# Fitting a helical minibinder to a HicA toxin

How does a protein grip a surface where charged side chains, hydroxyl groups and small nonpolar patches lie side by side? Covering the nonpolar parts helps, but burying a polar group without a partner carries a cost. That is the problem posed by this target, a HicA family toxin from a type II toxin-antitoxin system.

Target: MGFCTREKVIKALVLLGFRLVRVHEHIVMIRENADGTRTPLTLPNHHPIKGSTLRTICTQPGISRSEFLEAYNQT

Starting minibinder: MSKKLSKEELYEMIRELWDDIDELLDELMDNGGDPEEIGRKMARKFRRVLKNLREAKMPSYLIEDMELLAKGFADFFRREYGIELNFLEEEQ

The predicted pose of the binder on its target:
């Protein structure tokens, strides 16, 4: 995966349970977990998004490569 | 530090931080990098960026966004490696 559009990355994260909180220089998203905890996520607000940056984004909340790709391929 | 950083230079420093994180994770995950050494380097880079943003009195939301990113990686090192790291401030 070389480059992804910002829009598709956001859509994939929405499918994984995240919702938007803030859109400025960065995009901040949050997921409400079943146990009552919340998992935040920060990504850069520019495109394209490189594959290495996707790993950095997914590492924060512990999303695996396979989980992300499964969601991304539905967008 | 004798020079004031312009707003453009501060945003460039943030972009460079993202690239540095990408490279450090590549070293950690693909190239056998030592988690403790990589974590300390990453934490130091975050502390430097946050210090500069605070001294320049950049908008609170920007500083908060960077603090959330820092906390995400502090949590990652604790979860995956059992390493506690200070990403947010220099200790006195």

Every structure and binding effect here is a computational prediction, with no experimental measurement behind it.

The 92-residue binder lays helix 1 mainly against the target helix bearing S52, T53, R55 and T56. Its helix 3 crosses the target's strands, from R22 and V28 to T42, and reaches T59 and Q60. Each variant is compared with its parent, the best design so far.

## E to Q at position 64

True or false: E to Q at position 64 boosts affinity? False; predicted affinity stays level. The binder's E64, on helix 3, forms a salt bridge with target R22, which neutral glutamine hardly reaches. The bridge seems dispensable, perhaps because binder D65 also pairs with that arginine. The parent stays.

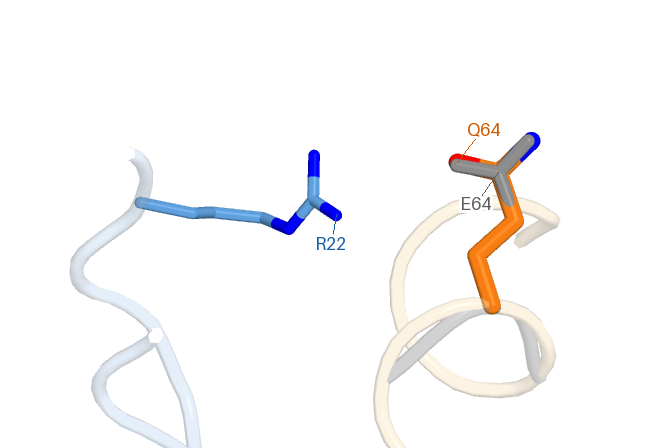
E to Q at position 64 beside target R22, with the old side chain gray, the new one orange and target residues blue. In every panel, a dashed line is a polar contact in that particular model; a bond that most other predictions lack is treated as absent in the text.

## W to N at position 18, D to Q at position 19

With W to N at position 18 and D to Q at position 19, is the complex more or less stable? Much less stable, in the model. On helix 1, W18 hydrogen-bonds to target H26 and lies against T42, L43, P44, T53 and T56; asparagine keeps only P44. Q19 gives up the salt bridge to target K50. Losing the broad indole ring is a plausible cause, though the mutations are not separated. Both are dropped.

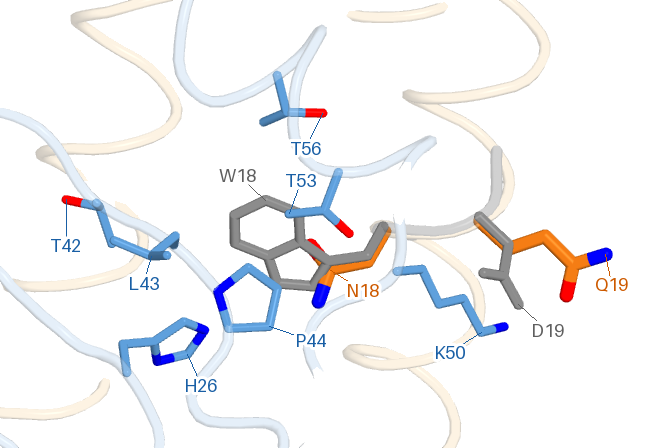
W to N at position 18 and D to Q at position 19, with target H26, T42, L43, P44, K50, T53 and T56.

## F to Y at position 73, R to Y at position 79

Suppose we introduce F to Y at position 73 and R to Y at position 79. Does predicted binding drop? Yes. On helix 3, F73 touches target T56, T59 and Q60, whereas tyrosine retains only T56. Y79 settles against target T59, which arginine only grazed, but helix 1 loses contacts with target T53 and T56. Either mutation could be responsible, and neither is kept.

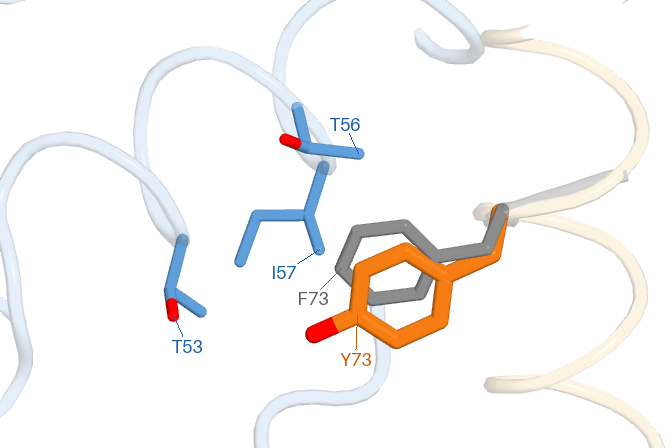
F to Y at position 73, with the old binder laid onto the new pose, near target T53, T56 and I57.

## D to E at position 26, F to A at position 76

Which binds more strongly, the parent or a variant with D to E at position 26 and F to A at position 76? The variant, by prediction. On helix 1, E26 largely lets go of target R55, with which aspartate formed a salt bridge. On helix 3, A76 still touches target T59, as phenylalanine did. These contacts do not explain the gain, and neither mutation can claim it alone. This variant becomes the parent.

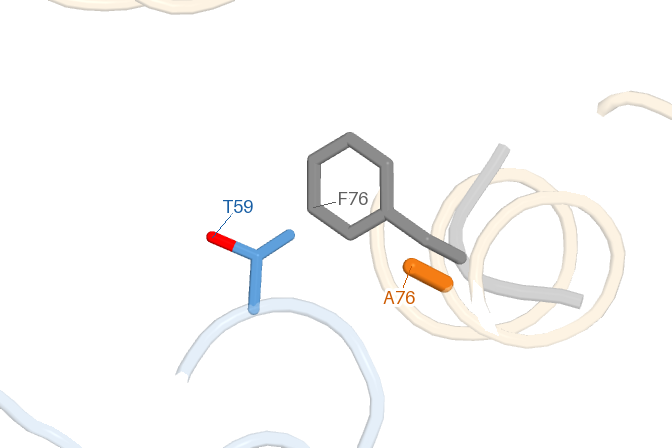
F to A at position 76, beside target T59.

## L to I at position 68

True or false: L to I at position 68 raises affinity? True, predicted affinity goes up. This helix 3 leucine rests on target V28 and P40. Isoleucine keeps both and adds L41, while binder D65 gains a backbone hydrogen bond with target T42, although A76 leaves target T59. With the same volume differently branched, isoleucine seems to fit these nonpolar strand residues more snugly. It is carried forward.

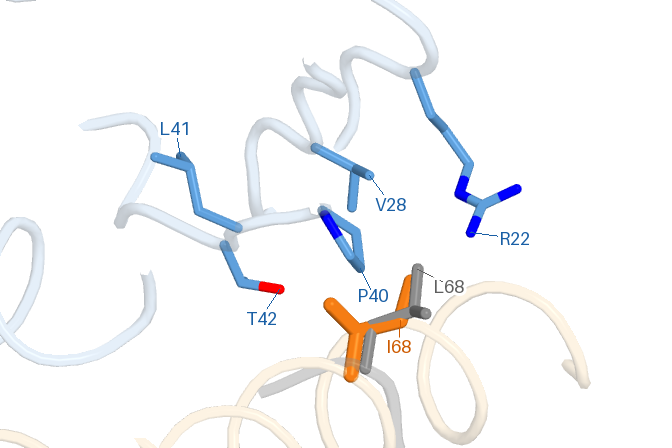
L to I at position 68, among target R22, V28, P40, L41 and T42.

## L to V at position 69

If L to V at position 69 goes in, is the complex more or less stable? It is predicted to be far less stable. From helix 3, leucine spans target T42 and Q60; valine, a carbon shorter, reaches only Q60. Neighboring binder I68 also loses target V28. The shorter side chain probably leaves a gap between the target's strand and helix. Leucine stays.

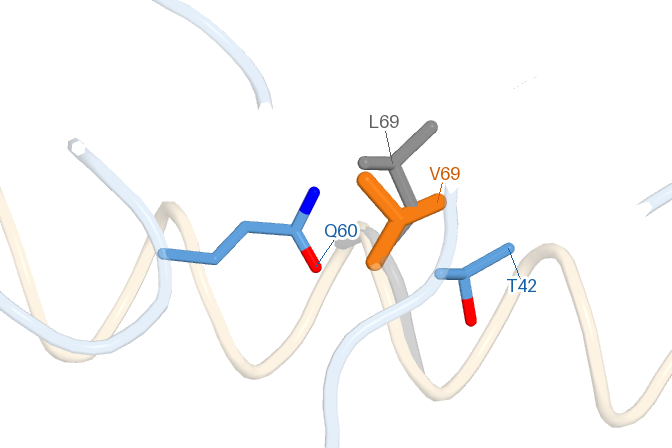
L to V at position 69, with target T42 and Q60.

## L to A at position 25, D to E at position 65

Assume L to A at position 25 and D to E at position 65. Is binding predicted to drop? Yes, sharply. On helix 1, L25 lies against target R55 and T56, while alanine scarcely meets R55. On helix 3, the longer E65 hydrogen-bonds to target H26 but abandons aspartate's salt bridge with R22 and its contact with V28. Lost packing, a displaced charge or both could be responsible. The parent stands.

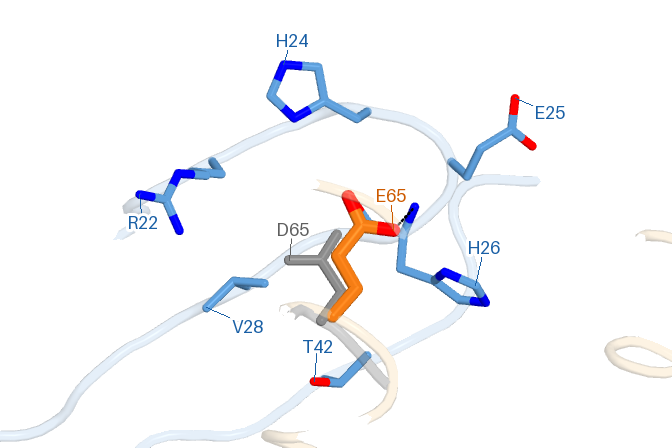
D to E at position 65, near target R22, H24, E25, H26, V28 and T42.

## F to Y at position 73

Rank F to Y at position 73, now alone, against the parent: which binds more strongly? The parent, by a wide computed margin. Tyrosine keeps phenylalanine's contacts with target T56, T59 and Q60 and adds a hydrogen bond to the T56 backbone. Yet binder W18 and D22 lose contacts with target T53, and D19 loses its bridge to target K50. Accommodating the hydroxyl may disturb helix 1, costing more than the new bond repays. The mutation is discarded.

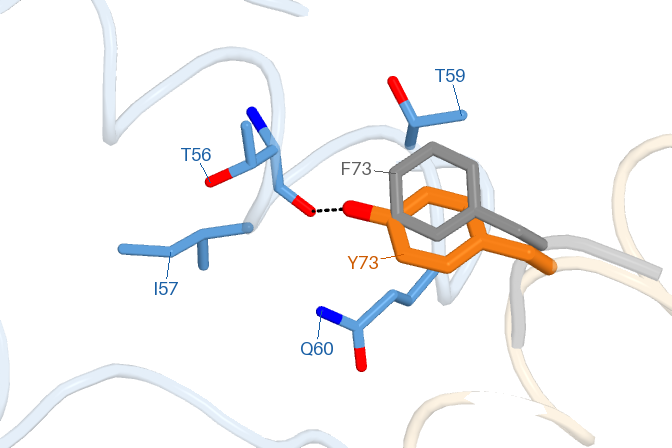
F to Y at position 73, with target T56, I57, T59 and Q60.

## I to T at position 14, D to F at position 22

True or false: I to T at position 14 with D to F at position 22 improves affinity? False; modelled affinity falls. Both sit on helix 1. I14 only brushes target H26, and threonine has no lasting contact. D22 hydrogen-bonds to target S52, T53 and T56; phenylalanine covers them without offering their hydroxyls a partner. That may be costly, though T14 could also weaken the binder's own packing. Neither is retained.

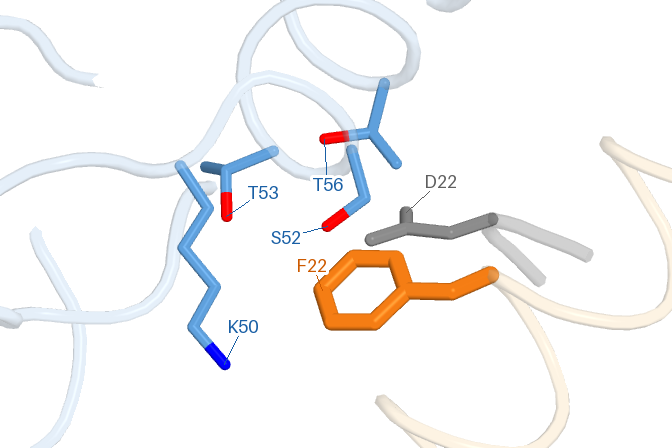
D to F at position 22, near target K50, S52, T53 and T56.

## M to Y at position 29, F to L at position 73

Do M to Y at position 29 and F to L at position 73 make the complex more or less stable? More stable, the prediction says. On helix 1, tyrosine takes over methionine's contact with target R55, and aromatic rings generally suit arginine's flat, charged end. The smaller L73 keeps target T59 and Q60 but releases T56, possibly easing crowding. The credit cannot be divided, and both enter the new parent.

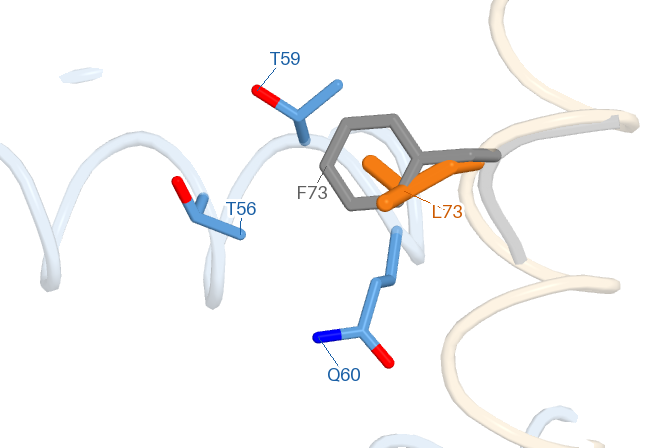
F to L at position 73, beside target T56, T59 and Q60.

## Y to F at position 61, I to M at position 68

With Y to F at position 61 and I to M at position 68, is binding expected to drop? Yes, steeply. Both lie on helix 3. Without its hydroxyl, F61 still touches target R22 and H24 but loses E25, hydrogen bond included. Flexible M68 keeps target P40 while surrendering V28 and L41. Either loss could loosen this helix's hold, and the parent remains.

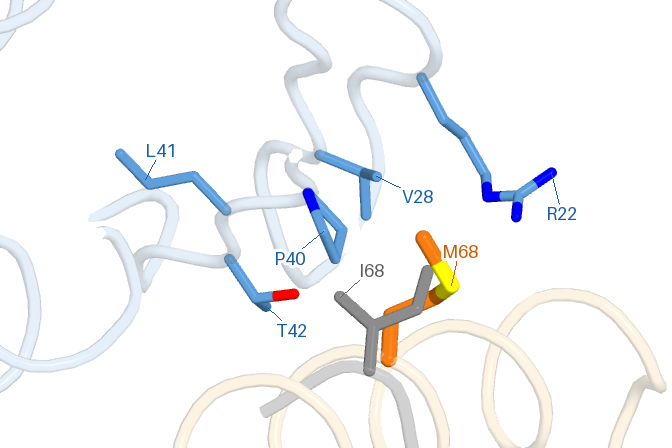
I to M at position 68, among target R22, V28, P40, L41 and T42.

## Y to K at position 29, L to Y at position 69

Which ranks higher, the parent or Y to K at position 29 with L to Y at position 69? The parent is predicted to bind more strongly. K29 still touches target R55 but brings like charges together. Y69 keeps target T42, adding a backbone hydrogen bond, and trades Q60 for T56, while binder I68 and L73 lose contacts. Repulsion or excess bulk might explain the decline. Both are set aside.

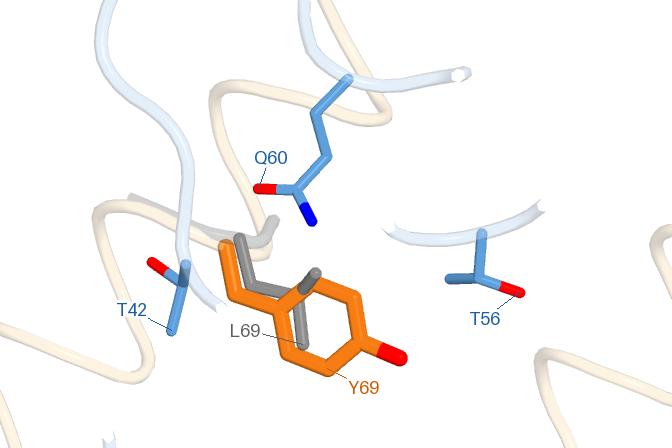
L to Y at position 69, with target T42, T56 and Q60.

## L to F at position 62

True or false: L to F at position 62 strengthens binding? False; computed affinity hardly moves. On helix 3, leucine only skims target E25 and H26, and phenylalanine rests against both. However, binder Y61 stops packing against E25, so the ring may mostly redistribute contact. The parent keeps leucine.

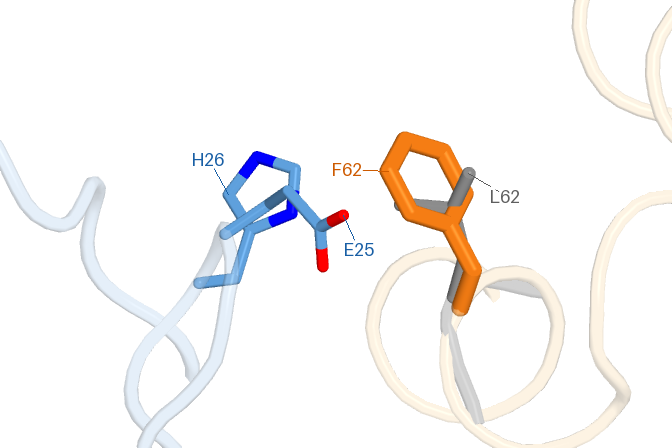
L to F at position 62, beside target E25 and H26.

## I to T at position 68

Would I to T at position 68 leave the complex more or less stable? Less stable, as modelled. Threonine branches like isoleucine but is smaller and polar. It holds target P40 and loses V28 and L41, suggesting that this patch needs nonpolar bulk as well as shape. Isoleucine stays.

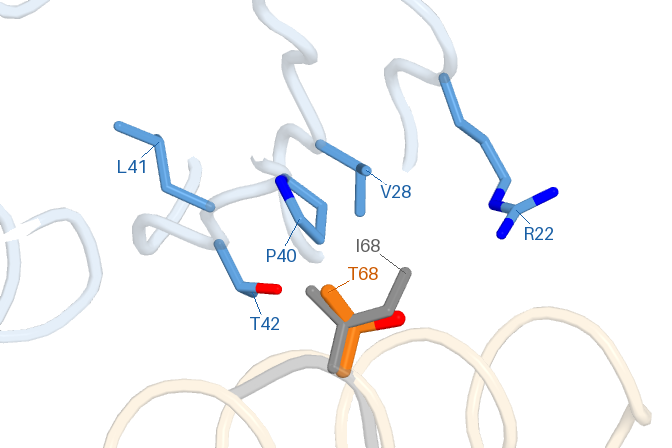
I to T at position 68, among target R22, V28, P40, L41 and T42.

## E to M at position 64

Assume E to M at position 64. Is binding predicted to drop? No, it stays about level. Methionine gives up glutamate's salt bridge and barely meets target R22. As with glutamine, the charge seems to matter little here. The parent is unchanged.

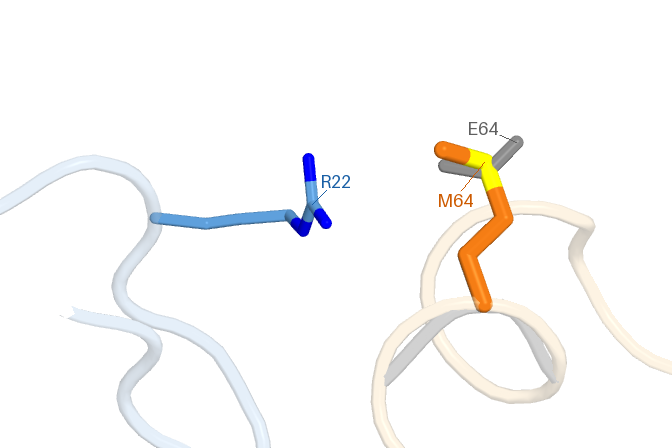
E to M at position 64, beside target R22.

## D to S at position 22

Set D to S at position 22 against the parent: which binds more strongly? Neither; the predictions look equivalent. Aspartate touches target S52 and hydrogen-bonds to T53 and T56, whereas serine makes only glancing contact. Those bonds may do little more than replace bonds to water. If so, the earlier decline with phenylalanine reflects its bulk, its nonpolar character or the accompanying mutation. Aspartate remains.

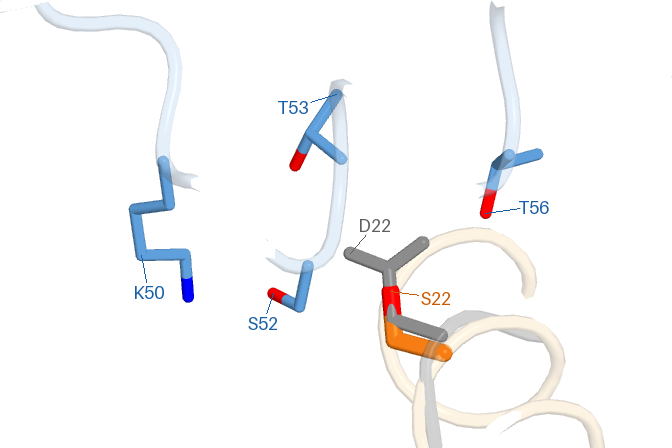
D to S at position 22, near target K50, S52, T53 and T56.

## What does this target want?

The best design carries D to E at position 26, M to Y at position 29, L to I at position 68, F to L at position 73 and F to A at position 76. It is predicted to bind far better than the start, with a confidently modelled interface.

Final minibinder: MSKKLSKEELYEMIRELWDDIDELLEELYDNGGDPEEIGRKMARKFRRVLKNLREAKMPSYLIEDMEILAKGLADAFRREYGIELNFLEEEQ

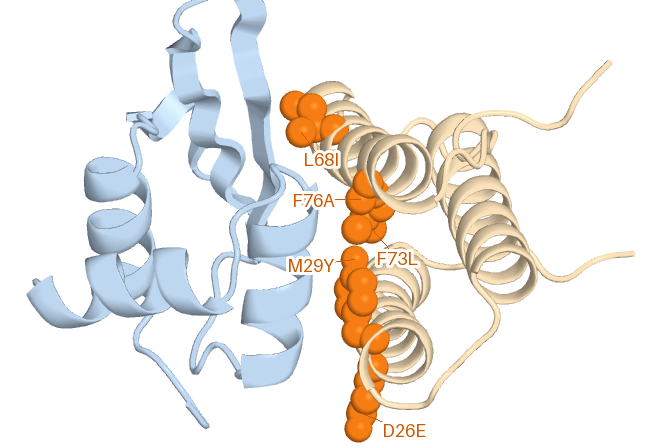
The final complex, with the target pale blue, the binder pale orange and side chains that differ from the start as orange spheres.

The predictions favor closely fitted nonpolar side chains on helix 3: isoleucine at 68 against target V28, P40 and L41, and leucine at 69 between T42 and Q60. They disfavor threonine at 68, valine at 69 and tyrosine at 73, even when that tyrosine adds a hydrogen bond.

Evidence from paired mutations is less certain. It supports the binder's large W18 across target H26 and T42 to P44, nonpolar L25 on T56, Y29 against R55 and L73 beside T59 and Q60. It also supports Y61, with its hydroxyl for target E25, and the short, acidic D65 for R22. It cautions against a large ring at binder position 22 or 69 and a positive charge at 29.

Binder position 64 tolerates losing its charge, 62 accepts a ring, and 22 accepts serine. Overall, the predictions favor getting side-chain size and shape right over collecting extra salt bridges and hydrogen bonds.